# An antibody Fv against a clostridial MobA-like protein

The binder covers a surface made of two loops and the helices beside them, where exposed hydrophobic side chains lie among acids and arginines. That surface belongs to a MobA-like NTP transferase domain-containing protein from Clostridia, and the sequence may represent one domain of it. None of these binders has been made or tested; every structure and binding effect is a prediction.

Target: MKIAAVLMAAGASSRFGECKLIKEFASRPMFEYALDALPADKLCAVAVVSGRAEILAAAEARGFIPVLNDRPEDGPPRTIRLGMEAVGDADGIMFMVADQPLLRRESVAGEIDFFAKNAGSIVAMGHGARRGNPVIFPREFFDELKALRGERGGGAVMAAHRERKMLYQLENE

Starting Fv: VH: QVQLQQSGPELVKPGVSVKISCKASGYNFKGGEMYWVKQRPGQGLEWIGWIRPLDGLTKYNEKFKGKATLTADTSSSTASMQLSSLTSEDSAVYFCARRLSADGEYWGQGTSVTVSS VL: DIVLTQSPASLAVSLGQRATISCRASESLYLKGINFLNWYQQKPGQPPKLLIYRASNLASGIPARFSGSGSRTDFTLTINPVEADDVATYYCQQDLKTPLTFGSGTKLEIK

Structure prediction before any mutation:
């Protein structure tokens, strides 16, 4: 089973916090924690989509595919499409945001394994009552993801297909 | 295959400057930060600072400001540290290092600097 | 600066037994669910090698007989069982705040 990842690090939307991604969390920029959480050995491809040179260079140094989004103001749909085009063919695509410094590599690896055992379901990471990123979509939903417009992200696809969702539940956040 | 290859040992007189190089291969040198560590015999490790090769941004341990100057040359994939006004306190092994994942760090082999009176 | 105090300074352990090394921080290393404390192994003539990151996570390629525990200011590295290859100096290191700081080291020897 081939599972790819798209790290959403474009940040032009204030809700994604591009300025926050450059700010330090502890002794390092926030975006580096997200890069470190990607279990490259479990992924067939990793694309990192951003408008910032420092994020793209850090991605490339780690062997990930740097993808420029020079119009981050166009919102999440452009970031999703660029990332999906860059990773190419896959059985599932994981979307991850760059402002989750608490996310552990082991948790992401576990979510990938859970998806592999439940292929055909949308898998979201659960922590308490909130569902959150990362979210893994099976191939069935790729055309719907590419068709997103406006300010809509992967959450819109999940909302349209609630019966297809499973949670990989964490006890800690 | 990621490698950090440091320049060879230095035996120098007090008051002189020395430049230690760290050549990177096997990854994109521009991304992230290269940091430097000092280790004196029988003493622990001291973080000197880091440099981001993309734009030359640096951060120093205050203890080493004025002593160490970090630079990077992206065309040769080489980070360098210059140590100025050497004293016997500067005799140590110096390492370059960088982190490329949560559990993956790469270190140079170390460069010994001996300041003899 | 955050000071890390290791104990003991040296330790002699028989093959097959447990070694326990302590690291105490001068202020909490805990931030939003993460303890910013790492453990390194260093053999003579070699650079340090990462063993444990974020207090308890085993680094890639490190044998499961190494483990880390603790939180906030009090941390422990455990080697169980000790093998001959484990003769080295061990350092804790914090990366919560700059300057990054290291403990003074614990030398492990085989009895």
């Amino acid at each position: 089973m081939k599972i790819a990842a798209v790290l959403m690090a474009a940040g032009a939307s204030s809700r994604f916090g591009e300025c926050k991604l450059i700010k330090e969390f502890a002794s390092r920029p926030m975006f580096e924690y997200a890069l470190d959480a990607l279990p490259a050995d479990k992924l067939c491809a990793v694309a990192v989509v951003s408008g910032r040179a420092e994020i793209l260079a850090a991605a490339e140094a780690r062997g990930f595919i740097p993808v420029l989004n020079d119009r981050p103001e166009d919102g999440p749909p452009r970031t999703i499409r660029l990332g999906m085009e860059a990773v190419g063919d896959a059985d599932g695509i994981m979307f991850m945001v760059a402002d989750q410094p608490l996310l552990r590599r082991e948790s992401v690896a576990g979510e990938i394994d859970f998806f592999a055992k439940n292929a055909g379901s949308i898998v979201a990471m659960g922590h308490g009552a909130r569902r959150g990123n990362p979210v893994i979509f099976p191939r069935e939903f790729f055309d719907e993801l590419k068709a997103l417009r406006g300010e809509r992200g992967g959450g819109a696809v999940m909302a349209a297909h609630r019966e297809r969702k499973m949670l990989y539940q964490l006890e800690n956040e | 295959q990621v490698q950090l290859q440091q320049s060879g040992p230095e035996l120098v007189k007090p008051g002189v400057s020395v430049k230690i190089s760290c050549k990177a291969s096997g990854y994109n040198f521009k991304g992230g930060e290269m940091y430097w560590v000092k280790q004196r015999p029988g003493q622990g490790l001291e973080w000197i600072g880091w440099i981001r090769p993309l734009d030359g941004l640096t951060k120093y341990n205050e203890k080493f400001k004025g002593k160490a100057t970090l630079t990077a040359d992206t065309s040769s994939s080489t980070a360098s540290m210059q140590l100025s006004s050497l004293t016997s306190e500067d005799s140590a092994v110096y390492f370059c290092a960088r982190r490329l994942s949560a559990d993956g760090e790469y270190w140079g082999q170390g460069t010994s600097v001996t300041v003899s009176s | 600066d955050i000071v890390l105090t290791q104990s003991p300074a040296s330790l002699a352990v028989s093959l097959g037994q447990r070694a326990t090394i302590s690291c105490r921080a001068s202020e909490s290393l805990y931030l939003k669910g993460i303890n910013f404390l790492n453990w390194y192994q260093q053999k003579p003539g070699q650079p340090p090698k990462l063993l444990i990151y974020r207090a308890s996570n085993l680094a890639s390629g490190i044998p499961a007989r190494f483990s880390g525990s603790g939180s906030r200011t009090d941390f422990t590295l455990t080697i169980n069982p000790v093998e001959a290859d484990d003769v080295a100096t061990y350092y804790c290191q914090q990366d919560l705040k700059t300057p990054l700081t290291f403990g003074s080291g614990t030398k492990l020897e085989i009895k």

Numbering runs sequentially along each chain, not by an antibody scheme. Binder residues are marked heavy-chain or light-chain. Each variant is compared with the parent, the best design up to that point.

## Heavy-chain L100Q

Is predicted binding increased, decreased or unchanged by heavy-chain L100Q? Decreased. In the parent, this CDR-H3 leucine makes a backbone hydrogen bond with target R62. Glutamine only grazes target R28 and R62. Since the lost bond involves backbone, the new side chain may act by shifting the loop.

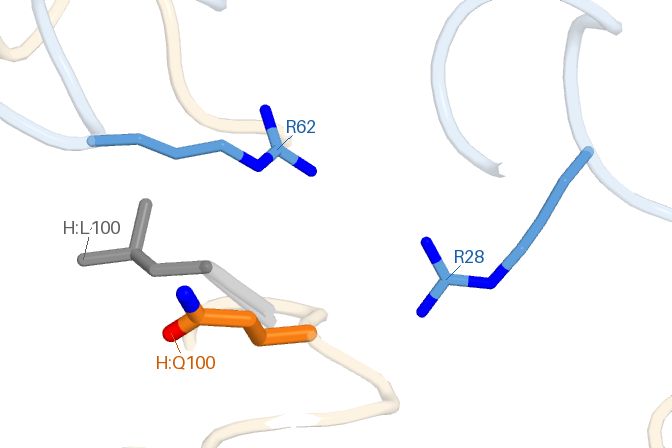
Heavy-chain L100Q near target R28 and R62, with the old binder laid onto the new pose (old side chain gray, new one orange, target residues blue). Throughout, dashed lines are the polar contacts of just the one model drawn; a bond that most other predictions lack is treated as absent in the text.

## Light-chain F36Y

Does modelled binding drop with light-chain F36Y? Yes, sharply. The CDR-L1 phenylalanine rests against target F25, A26 and Y33, and with tyrosine the complex cannot be placed reliably. Tyrosine adds only a hydroxyl, so this hydrophobic patch probably lacks either room or a partner for it.

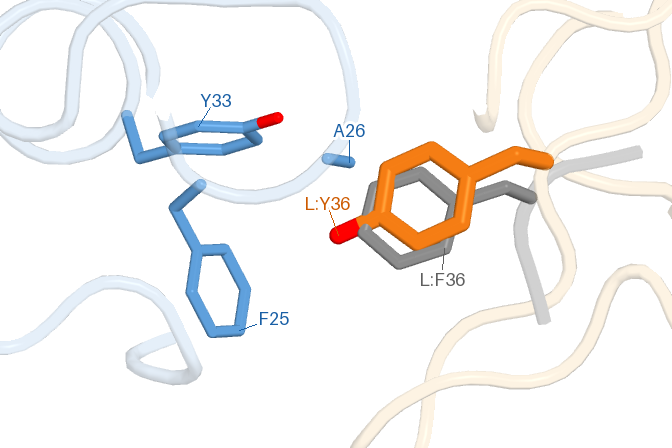
Light-chain F36Y with target F25, A26 and Y33.

## Light-chain I34K

Relative to the parent, is light-chain I34K predicted to bind more tightly or more loosely? More loosely. The CDR-L1 isoleucine lies against target L102. Lysine keeps that contact but brings a positive charge near target R104, and repulsion is the likely cost.

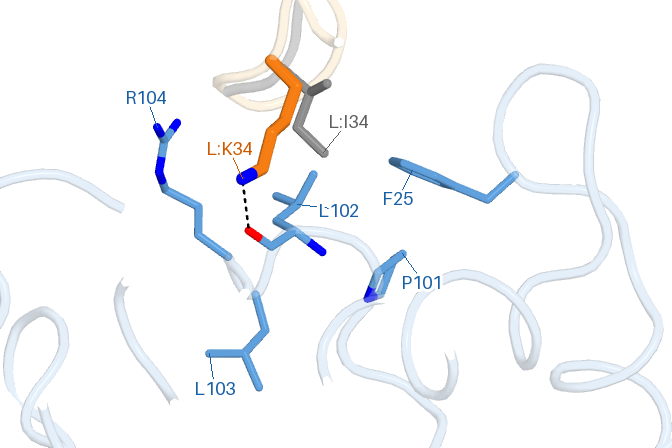
Light-chain I34K with target F25, P101, L102, L103 and R104.

## Heavy-chain K30V, light-chain L31T and Y53K

Would heavy-chain K30V with light-chain L31T and Y53K tighten or loosen the predicted grip? Loosen it greatly, leaving no dependable pose. In the parent, heavy-chain K30 skims target A57, light-chain L31 nestles against target F25 and A26, and light-chain Y53 hydrogen-bonds to target E106. Either light-chain change could remove a useful contact, but the variant cannot apportion the loss.

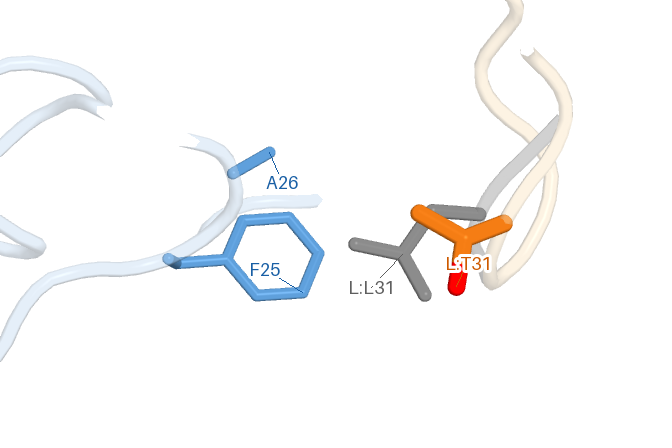
Light-chain L31T with target F25 and A26.

## Light-chain R54I

Does light-chain R54I increase predicted binding, decrease it or leave it unchanged? It increases it. The CDR-L2 arginine sits near target R28, a like charge. Isoleucine makes only a glancing contact with target R104, so the gain plausibly comes from relieving repulsion in this pose. This variant becomes the parent.

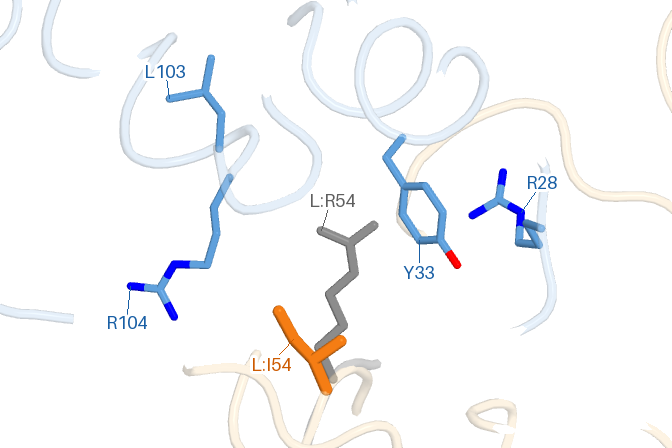
Light-chain R54I with target R28, Y33, L103 and R104.

## Heavy-chain N28Y

With heavy-chain N28Y, does predicted binding fall? Yes, steeply. The CDR-H1 asparagine lies against target E60 and hydrogen-bonds to it. The tyrosine variant has no trustworthy pose, so the cause is uncertain, though its large ring may fit poorly against this helix.

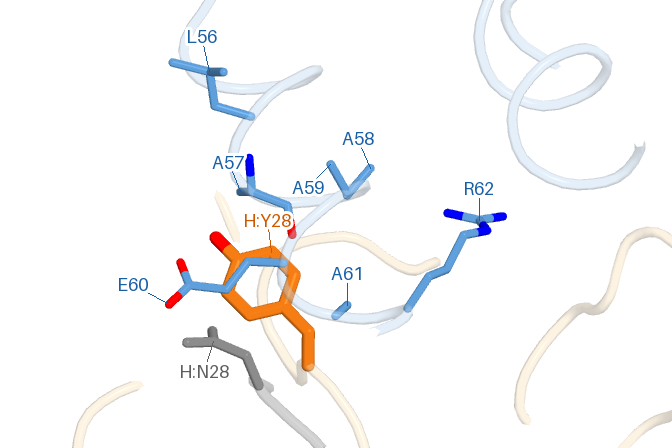
Heavy-chain N28Y by target L56 through R62, with the variant laid onto the earlier design's pose.

## Heavy-chain S101T

Is heavy-chain S101T modelled as a tighter or a looser binder than the parent? Much looser. This CDR-H3 serine only brushes target D36, R62 and R105, yet threonine leaves the binding pose unresolved. Such light contacts do not explain the loss; the extra methyl may crowd the loop or alter its shape.

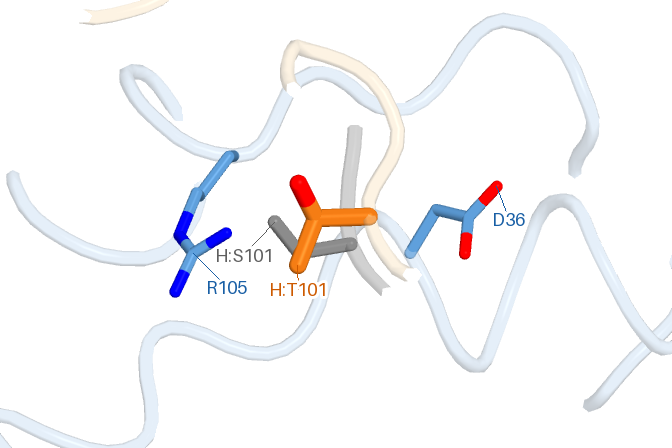
Heavy-chain S101T with target D36 and R105.

## Light-chain Y53S

Would light-chain Y53S strengthen or weaken the predicted hold on the target? Weaken it greatly. This framework tyrosine hydrogen-bonds to target E106, whereas serine keeps no stable contact. The bond from light-chain N57 to target R104 also disappears. Serine retains a hydroxyl but probably lacks the reach and the supporting bulk of the ring.

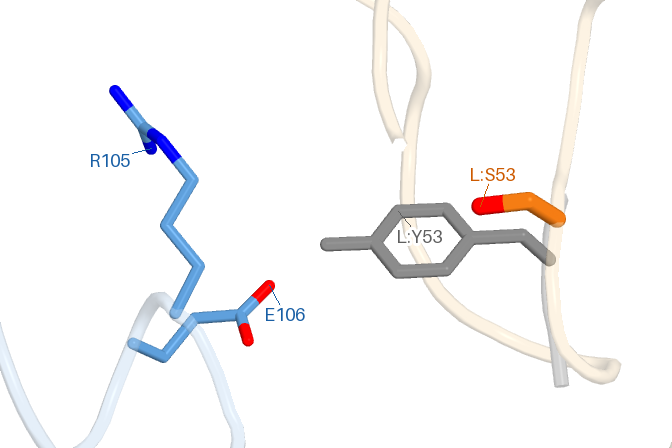
Light-chain Y53S with target R105 and E106.

## Heavy-chain E33R and L100Q, light-chain I54R

Taken together, do heavy-chain E33R, heavy-chain L100Q and light-chain I54R raise, lower or preserve predicted binding? They raise it. Heavy-chain E33, in CDR-H1, sits near another acid, target E32. Arginine instead forms a salt bridge with target E24, hydrogen-bonds to the backbone of target S27 and lies against target P29.

Heavy-chain position 100 moves its contact from target A61 to R62. The restored light-chain R54 is again near target R28, but now also meets target Y33 and pairs with target D36. Elsewhere, heavy-chain R52 gains a salt bridge to target E54.

The charge reversal is an attractive explanation, since the other two residues each fared worse in earlier single comparisons. Their surroundings differ here, however, so the credit belongs to the set. All three changes are carried forward.

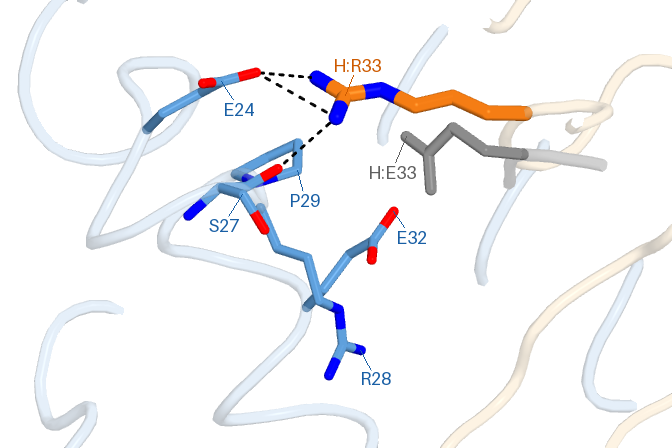
Heavy-chain E33R with target E24, S27, R28, P29 and E32.

## Light-chain T98H

Does light-chain T98H cost any predicted binding? No, it holds about steady. The CDR-L3 threonine hardly reaches target S27, while histidine settles against it. Heavy-chain A102 meanwhile loses contact with target D36, perhaps offsetting any gain. The parent is kept.

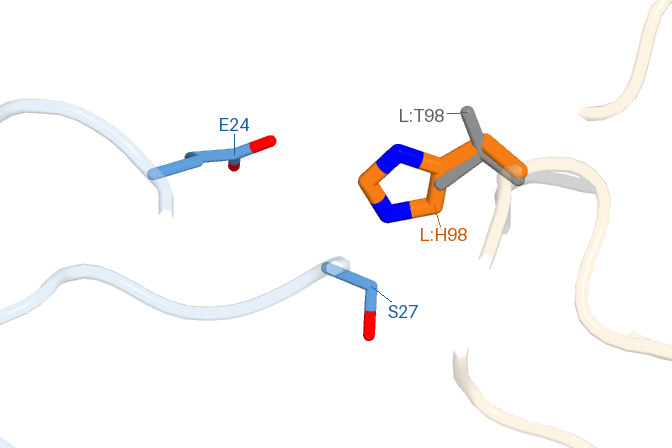
Light-chain T98H with target E24 and S27.

## Light-chain K32Y

Compared with the parent, is light-chain K32Y expected to bind more tightly or more loosely? More loosely. The CDR-L1 lysine touches target F25, and tyrosine reaches both F25 and L102. However, heavy-chain Q100 loses target R62, heavy-chain S101 loses its hydrogen bond to target R28, and heavy-chain R99 approaches that same positive residue. The extra packing seems to come at the expense of CDR-H3.

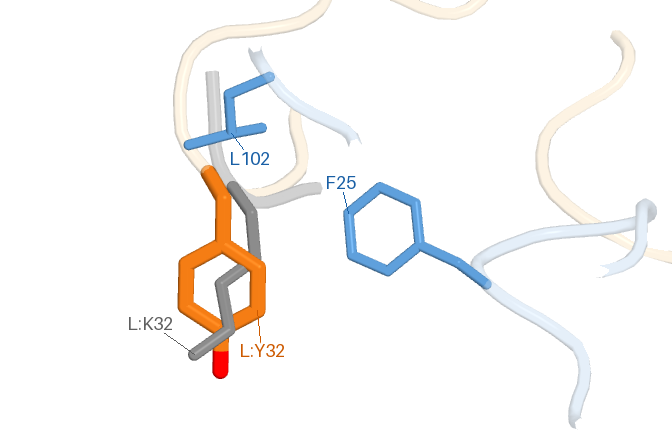
Light-chain K32Y with target F25 and L102.

## Heavy-chain N28H

Would heavy-chain N28H tighten or loosen the modelled grip? Neither, most likely. Histidine gives up the asparagine's hydrogen bond to target E60 but still lies against target E60 and A61. That bond appears dispensable, and the parent stays.

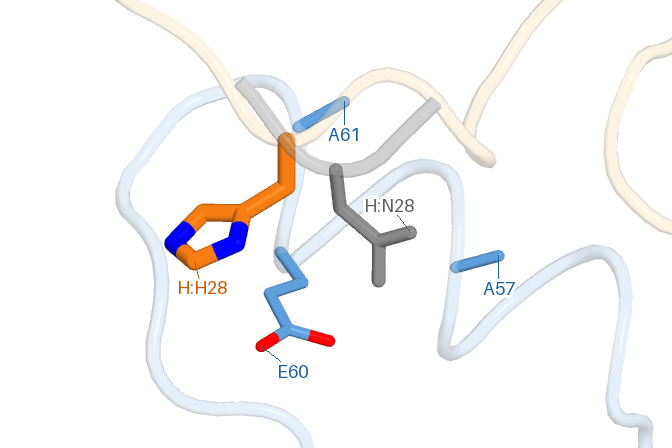
Heavy-chain N28H with target A57, E60 and A61.

## Heavy-chain N28M

Is predicted binding higher, lower or unchanged with heavy-chain N28M? Essentially unchanged. Methionine also keeps the contacts with target E60 and A61 without the hydrogen bond. Fit therefore seems to matter more than polarity here, with tyrosine, tried on an earlier parent, perhaps too bulky. Asparagine is retained.

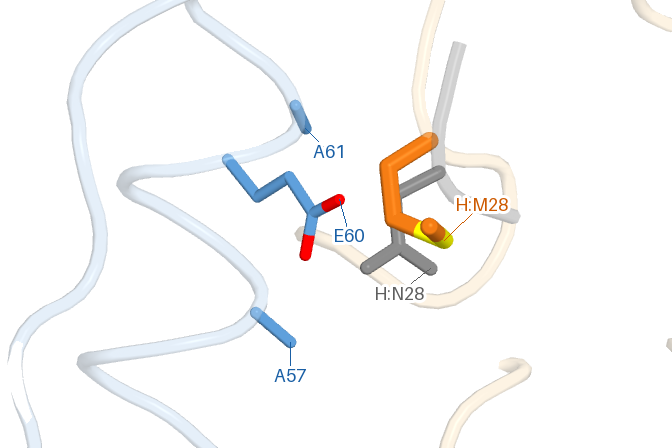
Heavy-chain N28M with target A57, E60 and A61.

## Heavy-chain R33Q and Q100I, light-chain K32E

Does predicted binding drop when heavy-chain R33Q and Q100I are combined with light-chain K32E? Yes, by a wide margin. Heavy-chain Q33 loses the arginine's bonds to target E24 and S27 and only skims target P29 and E32. Heavy-chain I100 gives up target R62, while light-chain E32 touches target L102 as well as F25. The salt bridge from heavy-chain R52 to target E54 and the bond from heavy-chain S101 to target R28 also vanish. The loss of polar contacts is a likely cause, but no single change can be blamed.

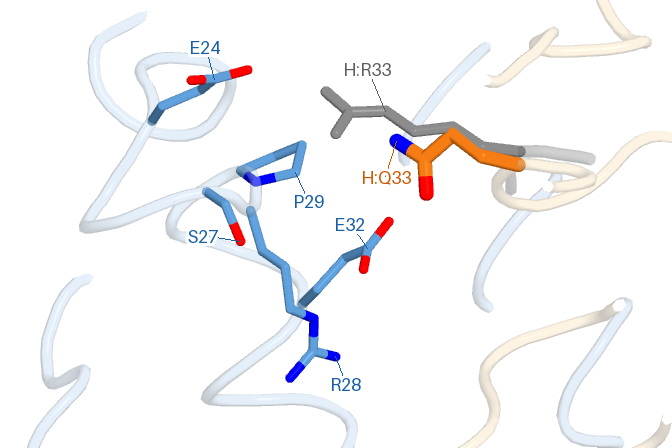
Heavy-chain R33Q with target E24, S27, R28, P29 and E32.

## Heavy-chain R33N

Is heavy-chain R33N a tighter or a looser binder than the parent in the model? Far looser, with no reliable pose. Asparagine is short and neutral, so it probably cannot replace the arginine's salt bridge to target E24 while reaching target S27 and P29. This lone change shows that the parent's predicted binding depends heavily on the arginine.

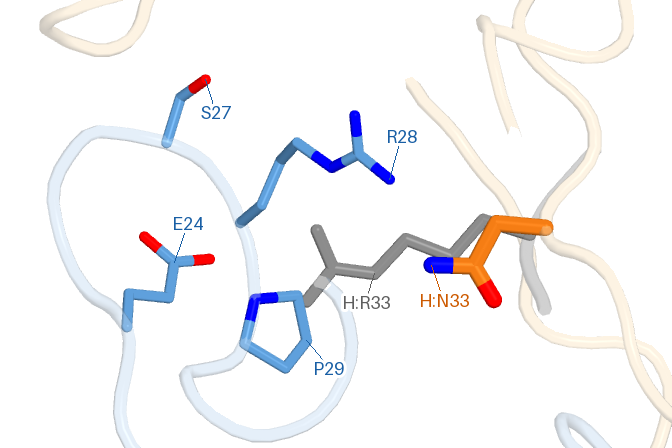
Heavy-chain R33N with target E24, S27, R28 and P29.

## Heavy-chain W50H

Would heavy-chain W50H firm up or loosen the predicted grip? Loosen it. The CDR-H2 tryptophan makes only marginal contact with target E24, and histidine makes none that lasts. The bond from heavy-chain S101 to target R28 is lost too, suggesting that the large ring supports neighbouring loops.

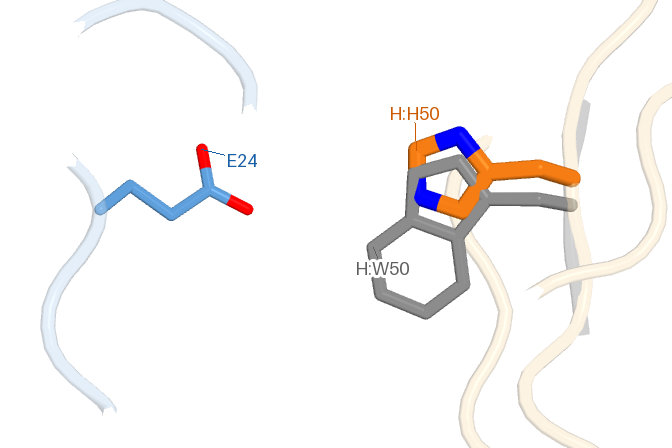
Heavy-chain W50H with target E24.

## Light-chain D95E

Does light-chain D95E increase, decrease or maintain predicted binding? It increases it. Both acids make a backbone hydrogen bond with target S27 from CDR-L3, but glutamate, one methylene longer, adds a salt bridge to target R28. Heavy-chain R99 gains a backbone bond to that arginine despite their like charges, and heavy-chain D103 gains a salt bridge to target R62. The longer acid plausibly helps balance this positive cluster. The change is kept.

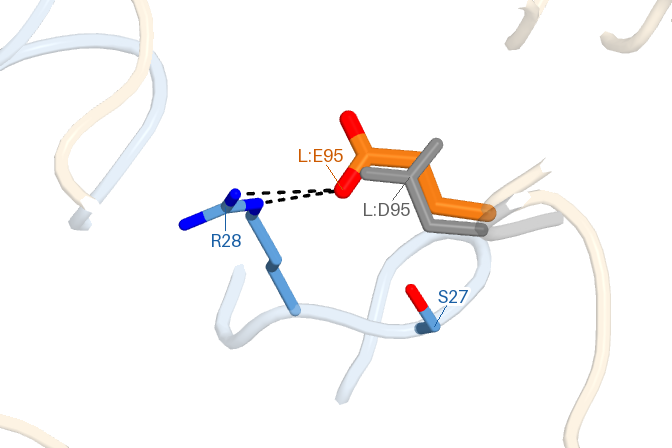
Light-chain D95E with target S27 and R28.

## The resulting design

The best design overall carries heavy-chain E33R and L100Q and light-chain D95E, with light-chain position 54 back at its original arginine. It is predicted to bind far better than the start, and its interface is modelled with confidence.

Final Fv: VH: QVQLQQSGPELVKPGVSVKISCKASGYNFKGGRMYWVKQRPGQGLEWIGWIRPLDGLTKYNEKFKGKATLTADTSSSTASMQLSSLTSEDSAVYFCARRQSADGEYWGQGTSVTVSS VL: DIVLTQSPASLAVSLGQRATISCRASESLYLKGINFLNWYQQKPGQPPKLLIYRASNLASGIPARFSGSGSRTDFTLTINPVEADDVATYYCQQELKTPLTFGSGTKLEIK

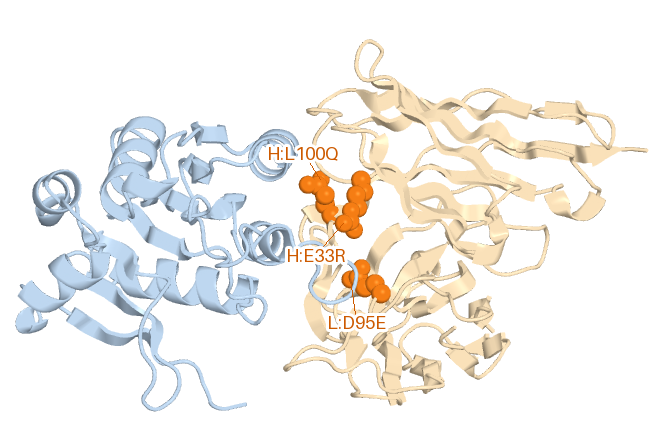
The whole final complex, with the target pale blue, the binder pale orange and side chains that differ from the start as orange spheres.

## What this target wants from a binder

The predictions favor long, complementary charges around the target's E24–P29 loop: arginine at heavy-chain 33 for target E24, and glutamate at light-chain 95 for target R28. Further salt bridges join heavy-chain R52 to target E54, heavy-chain D103 to target R62 and R105, and light-chain R54 to target D36. The value of that last arginine appears to depend on its surroundings.

The patch formed by target F25, A26, Y33, P101 and L102 is best met in the models by hydrophobic light-chain L31, I34 and F36. The predictions also favor a small serine at heavy-chain 101 and large aromatics at heavy-chain 50 and light-chain 53, even where direct contact is limited. Heavy-chain 28 accepts asparagine, histidine or methionine, and light-chain 98 accepts threonine or histidine.

They disfavor tyrosine at light-chain 32, light-chain 36 or heavy-chain 28, lysine at light-chain 34 beside target R104, and a shorter, neutral replacement for heavy-chain R33. An added contact is not enough on its own, since it may displace others across the interface.